The target is a C_GCAxxG_C_C family protein from Candidatus Glassbacteria. Its site is largely helical and combines nonpolar side chains, small residues that leave the backbone exposed, and several charged groups. The binder is a nanobody, numbered sequentially along its chain rather than by an antibody scheme. All structures and binding effects described here are computed, not measured.

Target: MPSKAVQAESAFRGGLNCAQAILSTYGPDYGLDRGQALCLAMGLGGGFGRQGEVCGAVSGACLVLGLKLGGTGDPAEKKTKEETYRLVEAFNARFRAAHGSLLCRDLLGLELCKPADLEKARQQGLFASLCPGLVRDAARLLEELIEG

Starting nanobody: QVQLVESGGGSVQAGGSLRLSCAASGRTSSIDYMAWFRQAPGKERENVAVIGVESGYPYYAESVKGRFTISRDNAKNTVYLQMNSLKPEDTAVYYCAAIVLGEGRPRRGGYRFYWGQGTQVTVSS

A model of the two together, with the target as the first chain:
């Protein structure tokens, strides 16, 4: 049961966005091709393409939960859907308790779609500290929920 | 409540070296990242290097890559900045920072920086 949270953090530091880091680290455990994981998650970075919406570490974790729990994906599998939603709700509640929000703009205190804010995030080293730390924490939370 | 104390600043000729130290005390177990920033006269404070407390992975601003090395003594809650091949452009007050995730206020950032008081580095040509 070795944790892959530092691996996910390292994937972010290697250039992946937060969602790519999570999905490419855990998705292959549930049959998702790594290359497809990177492509699927590409648009989720920066809270949906730098729009400051849901943090990519959160949306990436939700995708992994869907891969693990979603069964065949058939909407008629209501127990599978309800179980997936229950874990997503638990993830979101615990992530919000630890970090104060699910939204990238709240977590950063900046709106990355604004060039001045993007430059300020770089000057303050947030992509080297906050964002990798959010990936690490989301990965750990995901592991705890998957194993429990 | 984290306290940071920098040391090692001073004056040096271009091409020289200095080693900065930063000792952390207080609630150090909550620190996620340690970092060095600098502020030249008339400019905004800017990140120079970051190190993950758990990961040990360093990050460097492009202007210092290959010349500066950040490192941490795991046992002593101390971070170092080895500065080689110094240039007059490196002249600044250097600040140690500790970054704690989850201590911020929602919508104003989910993190908190703790700052040292700064140490002057002067590089003469």
């Amino acid at each position: 049961m070795p944790s892959k949270a530092v691996q996910a953090e390292s994937a972010f530091r290697g250039g992946l966005n937060c969602a790519q880091a999570i999905l490419s680290t855990y998705g292959p455990d549930y049959g998702l091709d790594r290359g497809q994981a990177l492509c699927l998650a590409m648009g989720l970075g920066g809270g949906f393409g730098r729009q400051g919406e849901v943090c990519g570490a959160v949306s990436g974790a939700c995708l992994v939960l869907g891969l693990k729990l979603g069964g065949t994906g058939d909407p008629a599998e209501k127990k599978t859907k309800e179980e997936t939603y229950r874990l997503v709700e638990a993830f979101n509640a615990r992530f919000r308790a630890a970090h104060g929000s699910l939204l990238c703009r709240d977590l950063l205190g900046l709106e990355l779609c604004k060039p001045a804010d993007l430059e300020k995030a770089r000057q303050q080293g947030l992509f080297a500290s906050l964002c990798p730390g959010l990936v690490r924490d989301a990965a750990r939370l995901l592991e705890e929920l998957i194993e429990g | 409540q984290v306290q940071l104390v920098e040391s090692g600043g001073g004056s040096v000729q271009a091409g020289g070296s200095l080693r900065l130290s930063c000792a952390a005390s207080g609630r150090t177990s909550s620190i996620d990242y340690m970092a060095w920033f600098r502020q030249a006269p008339g400019k905004e404070r800017e990140n120079v290097a970051v190190i993950g407390v758990e990961s040990g992975y360093p990050y460097y601003a492009e202007s210092v890559k290959g010349r500066f090395t950040i490192s941490r003594d795991n046992a002593k809650n101390t971070v170092y900045l080895q500065m080689n091949s110094l240039k007059p452009e490196d002249t600044a007050v250097y600040y140690c920072a500790a970054i704690v995730l989850g201590e911020g206020r929602p919508r104003r950032g989910g993190y908190r920086f703790y700052w040292g008081q700064g140490t002057q580095v002067t590089v003469s040509s």

Consider first Y33T+R107S in the binder. Predicted affinity falls far below that of the starting design, and no reliable pose emerges. In CDR1, Y33 hydrogen-bonds to target E9 and the backbone of target G133 while packing against target S129 and G133. Threonine is probably too short to span these partners, although the change to R107, a CDR3 residue touching target D106, may also contribute.

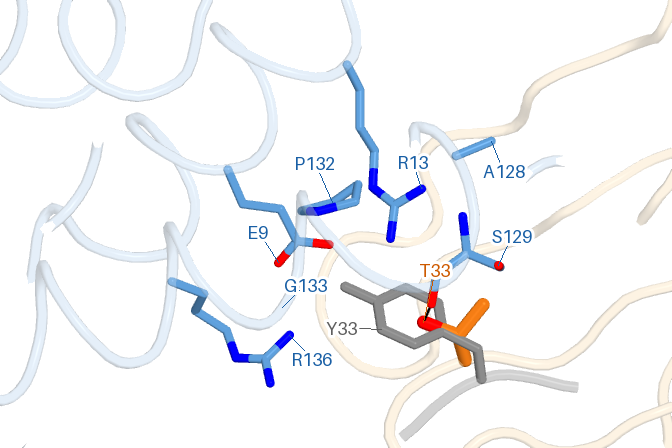
Y33T near target E9, S129 and G133, with the old side chain gray, the new one orange and target residues blue. Each close-up shows one of several predicted models, with close polar atoms joined by dashes; only those that persist from model to model count as bonds in the text.

The I99M+G104L variant is a stronger predicted binder and becomes the running best. Neither CDR3 position previously made a steady contact. Now M99 lies against target S129 and L130, and L104 against target H99, so added nonpolar contact plausibly explains the gain, though the two contributions cannot be separated. Nearby, binder Y33 gains target P132, binder L101 loses target L130, and the backbone hydrogen bond of binder G110 moves from target L107 to H99.

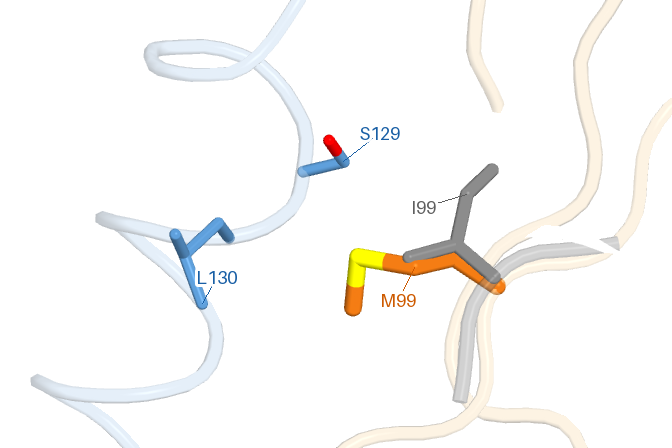
I99M beside target S129 and L130.

D32W+Y33I sharply reduces predicted binding, leaving no dependable pose. Tryptophan cannot reproduce the salt bridge from binder D32 to target R136, and isoleucine lacks both the ring and the hydroxyl of Y33. Either loss in CDR1 could account for the result.

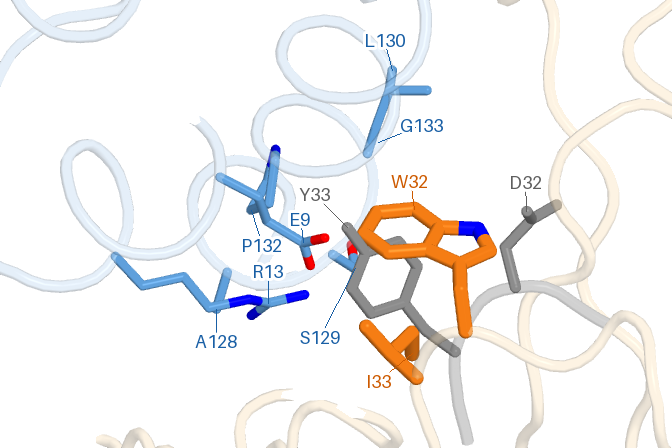
D32W and Y33I with target E9, S129, P132 and G133.

Y59R+L104V yields a much looser predicted binder whose placement is uncertain. Y59 in CDR2 rests on target A128, a small nonpolar surface that may suit a ring better than a charged chain. Valine also shortens the CDR3 side chain that reached target H99.

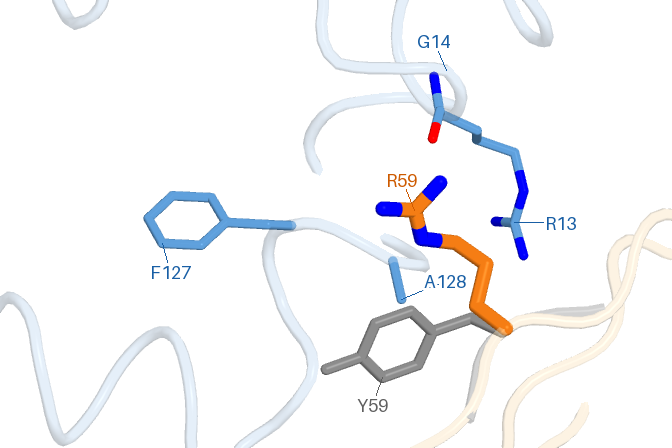
Y59R overlaid on the earlier pose, near target R13 and A128.

With D32W+L101N, expected affinity is greatly lowered and the complex cannot be modelled with confidence. The salt bridge to target R136 is again forfeited, while a polar amide replaces the CDR3 leucine lying against target H99 and G133. Both variants carrying D32W fare badly, but neither isolates it.

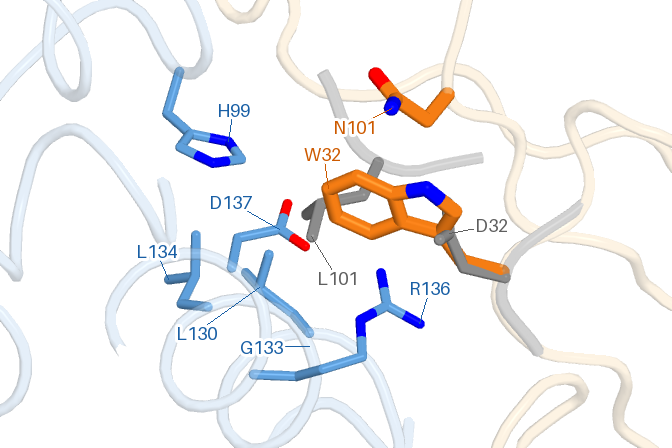
D32W and L101N overlaid on the earlier pose, with target H99, G133 and R136.

The G109R+F113W variant is predicted to bind more strongly and is carried forward. Binder G109 only grazed target H99, D106 and L107, whereas the arginine packs against target L108 and G109. Also in CDR3, the ring at position 113 moves from target L126 to S129 on becoming tryptophan. The larger side chains may cover the site more fully, but the gain belongs to the pair.

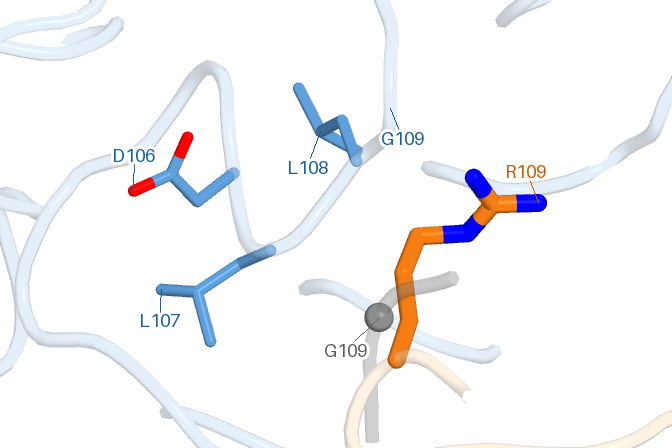
G109R beside target D106, L107, L108 and G109.

Y59H+Y111N greatly weakens modelled binding and gives no trustworthy pose. Y111 in CDR3 covers target L126 and L130, a hydrophobic patch that a short, polar asparagine is unlikely to bury well. Histidine at the same time offers target A128 a smaller, more polar ring.

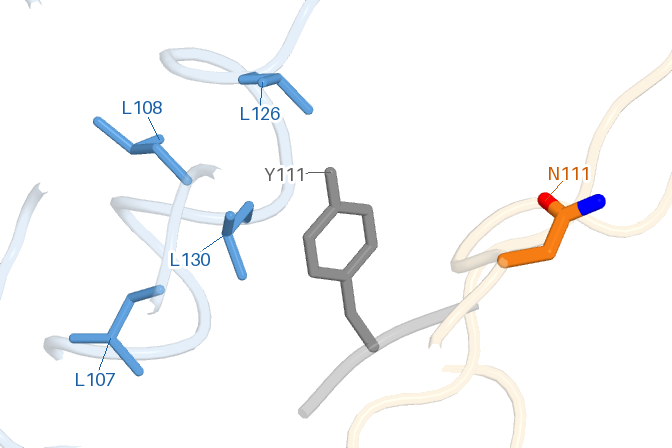
Y111N overlaid on the earlier pose, near target L126 and L130.

S55G+L101F produces a far weaker predicted binder with no settled orientation. S55 in CDR2 only brushes target V6 and E9, while L101 in the running best fits against target L130 and G133. A rigid phenyl ring may be too bulky there, though glycine could also loosen CDR2.

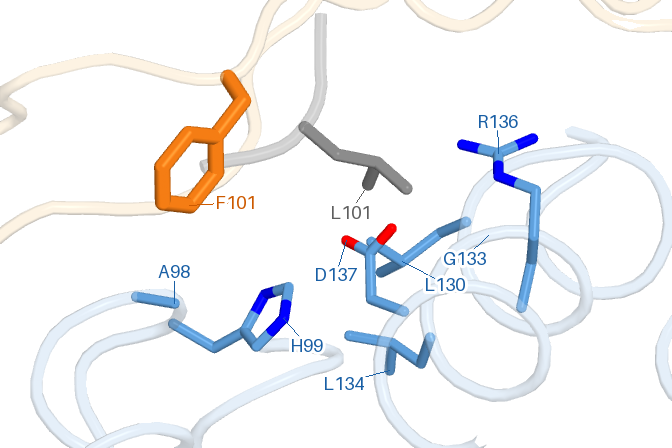
L101F among target H99, L130, G133 and L134.

For G110L+W113T, predicted affinity drops steeply and the pose is unresolved. Binder G110 forms a backbone-to-backbone hydrogen bond with target H99, a close approach that a leucine side chain could obstruct. Threonine also removes the broad ring resting on target S129.

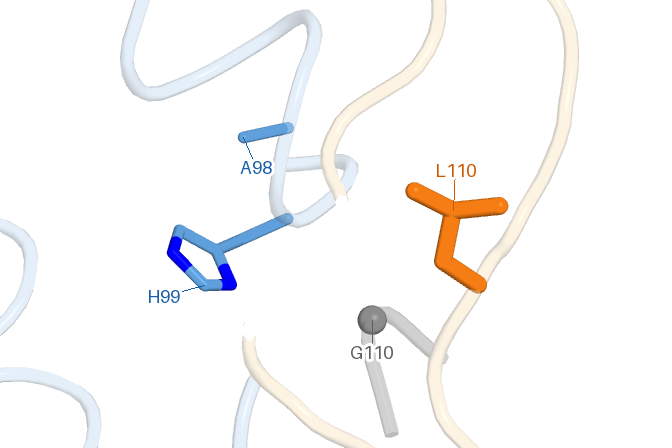
G110L overlaid on the earlier pose, beside target A98 and H99.

The G52S+M99L variant is a much weaker predicted binder than the running best. In CDR2, S52 comes just within reach of target E9 and R13, where glycine had no steady contact. L99 retains methionine's partners, target S129 and L130, but binder Y111 loses target L126. These modest changes do not readily explain so large a drop.

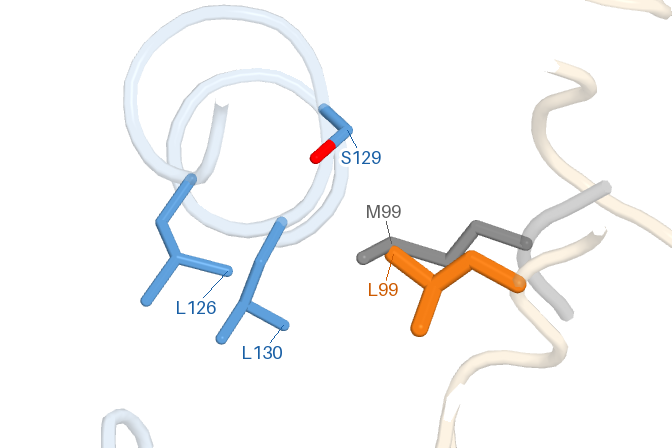
M99L with target L126, S129 and L130.

Y59F+Y111S reduces predicted binding severely. F59 still rests on target A128, but S111 makes no steady contact where tyrosine covered target L126 and L130. The pose shifts, separating binder E46 from target Q123 and binder R109 from target G109. Uncovering the two leucines is the likelier cause, although the missing hydroxyl at position 59 is not tested alone.

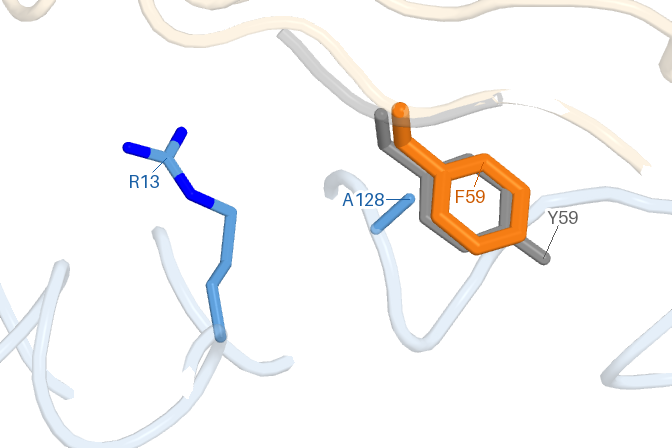
Y59F near target R13 and A128.

L101R+Y111E yields a far looser binder in the prediction, without a credible pose. Both substitutions put charges where the binder met target L130, along with target G133 for L101 and target L126 for Y111. Burying charge against this nonpolar surface is probably costly.

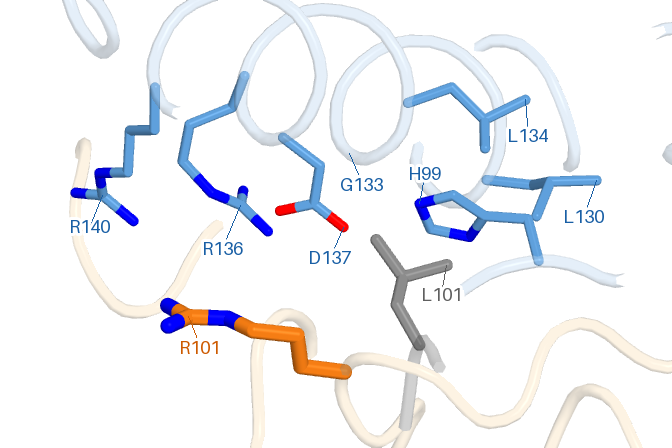
L101R with target L130, G133, R136 and D137.

With V50M+W113H, computed affinity is much lower and no pose is well supported. V50 in CDR2 sits against target A128, where the longer methionine may crowd the interface. Histidine also offers target S129 less surface than tryptophan does.

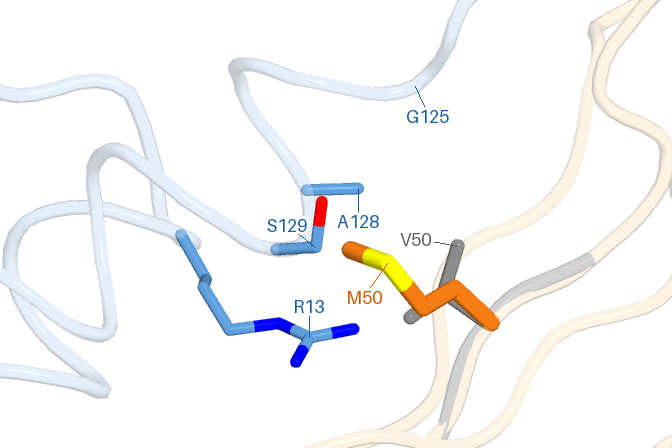
V50M overlaid on the earlier pose, near target G125, A128 and S129.

The Y57L+P106L variant is a stronger predicted binder and replaces the running best. In CDR2, Y57 packed against target R13 and hydrogen-bonded to it through the backbone. L57 packs against both target S10 and R13, while position 106 in CDR3 has no steady contact before or after. Binder W113 gains a hydrogen bond to the backbone of target Q124, although binder E46 loses target Q123 and binder R109 loses target G109. Leucine may fit the helix at target S10 and R13 better, or removing proline may let CDR3 settle differently.

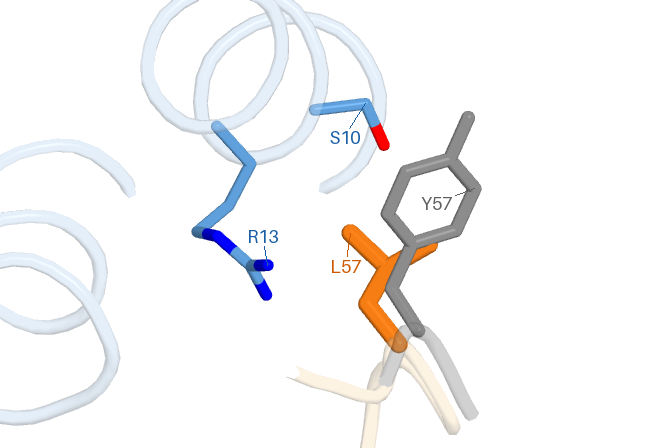
Y57L beside target S10 and R13.

L101W+G102I greatly reduces expected binding, and the nanobody has no reliable placement. Tryptophan is much larger than the leucine fitted against target L130 and G133. Isoleucine adds further bulk to CDR3 where glycine only skimmed target A98, so crowding is a plausible cause.

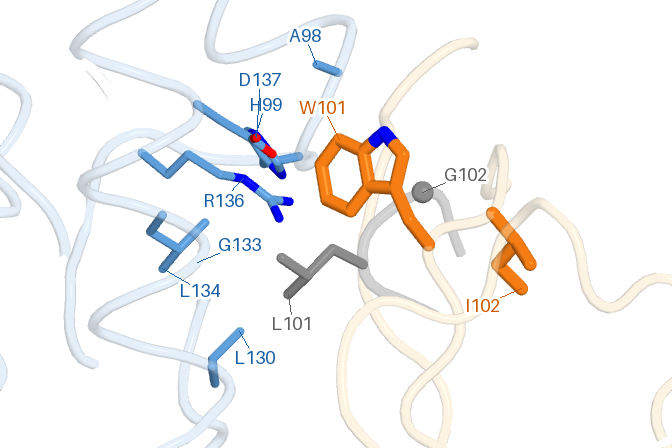
L101W and G102I with target A98, L130 and G133.

V50D+G110S gives a far weaker predicted binder, again with an uncertain pose. Aspartate puts a charge where valine met the methyl group of target A128. Serine may disturb the close approach of binder G110, whose backbone in the running best hydrogen-bonds to that of target D106.

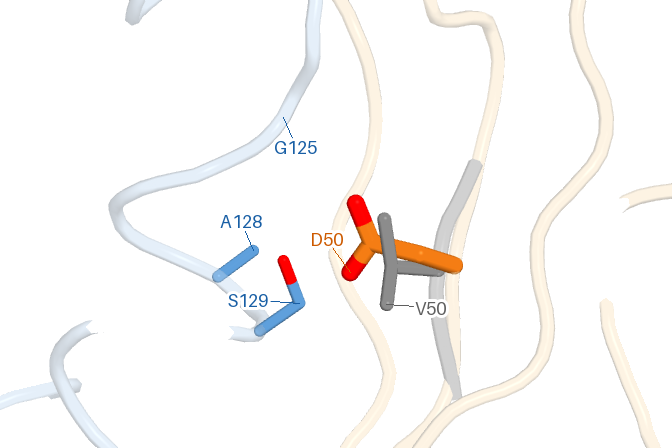
V50D overlaid on the earlier pose, near target G125, A128 and S129.

The best design overall carries I99M+G104L, G109R+F113W and Y57L+P106L. It is predicted to bind far better than the starting nanobody, and its interface is modelled with confidence.

Final nanobody: QVQLVESGGGSVQAGGSLRLSCAASGRTSSIDYMAWFRQAPGKERENVAVIGVESGLPYYAESVKGRFTISRDNAKNTVYLQMNSLKPEDTAVYYCAAMVLGELRLRRRGYRWYWGQGTQVTVSS

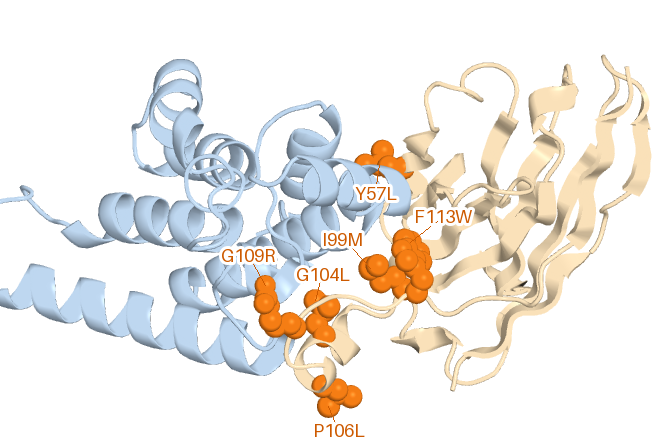
The final complex, with the target pale blue, the binder pale orange and side chains that differ from the start shown as orange spheres.

The predictions favor a binder that covers target L126, S129, L130 and G133 with uncharged, well-fitted side chains. In this nanobody, that means methionine at 99, leucine at 101, tyrosine at 111 and tryptophan at 113, with L104 reaching target H99 and L130. Binder V50 and Y59 cover target A128, and L57 meets target S10 and R13. Framework residues F37 and N47 extend the interface to target Q123, Q124 and G125.

Polar contacts complete the modelled interface. Binder Y33 hydrogen-bonds to target E9 and G133, acidic binder residues D32 and E54 pair with target R136, and E54 also pairs with target R140. In the final design, binder R109 forms a salt bridge with target D106, and the backbone of binder G110 hydrogen-bonds to that same residue.

The predictions disfavor removing the acid at binder position 32 or the tyrosines at 33, 59 and 111, adding polarity or bulk at 50 or 101, giving G110 a side chain, and replacing W113 with threonine or histidine. Because every substitution is tested in a pair, these position-specific preferences remain inferences.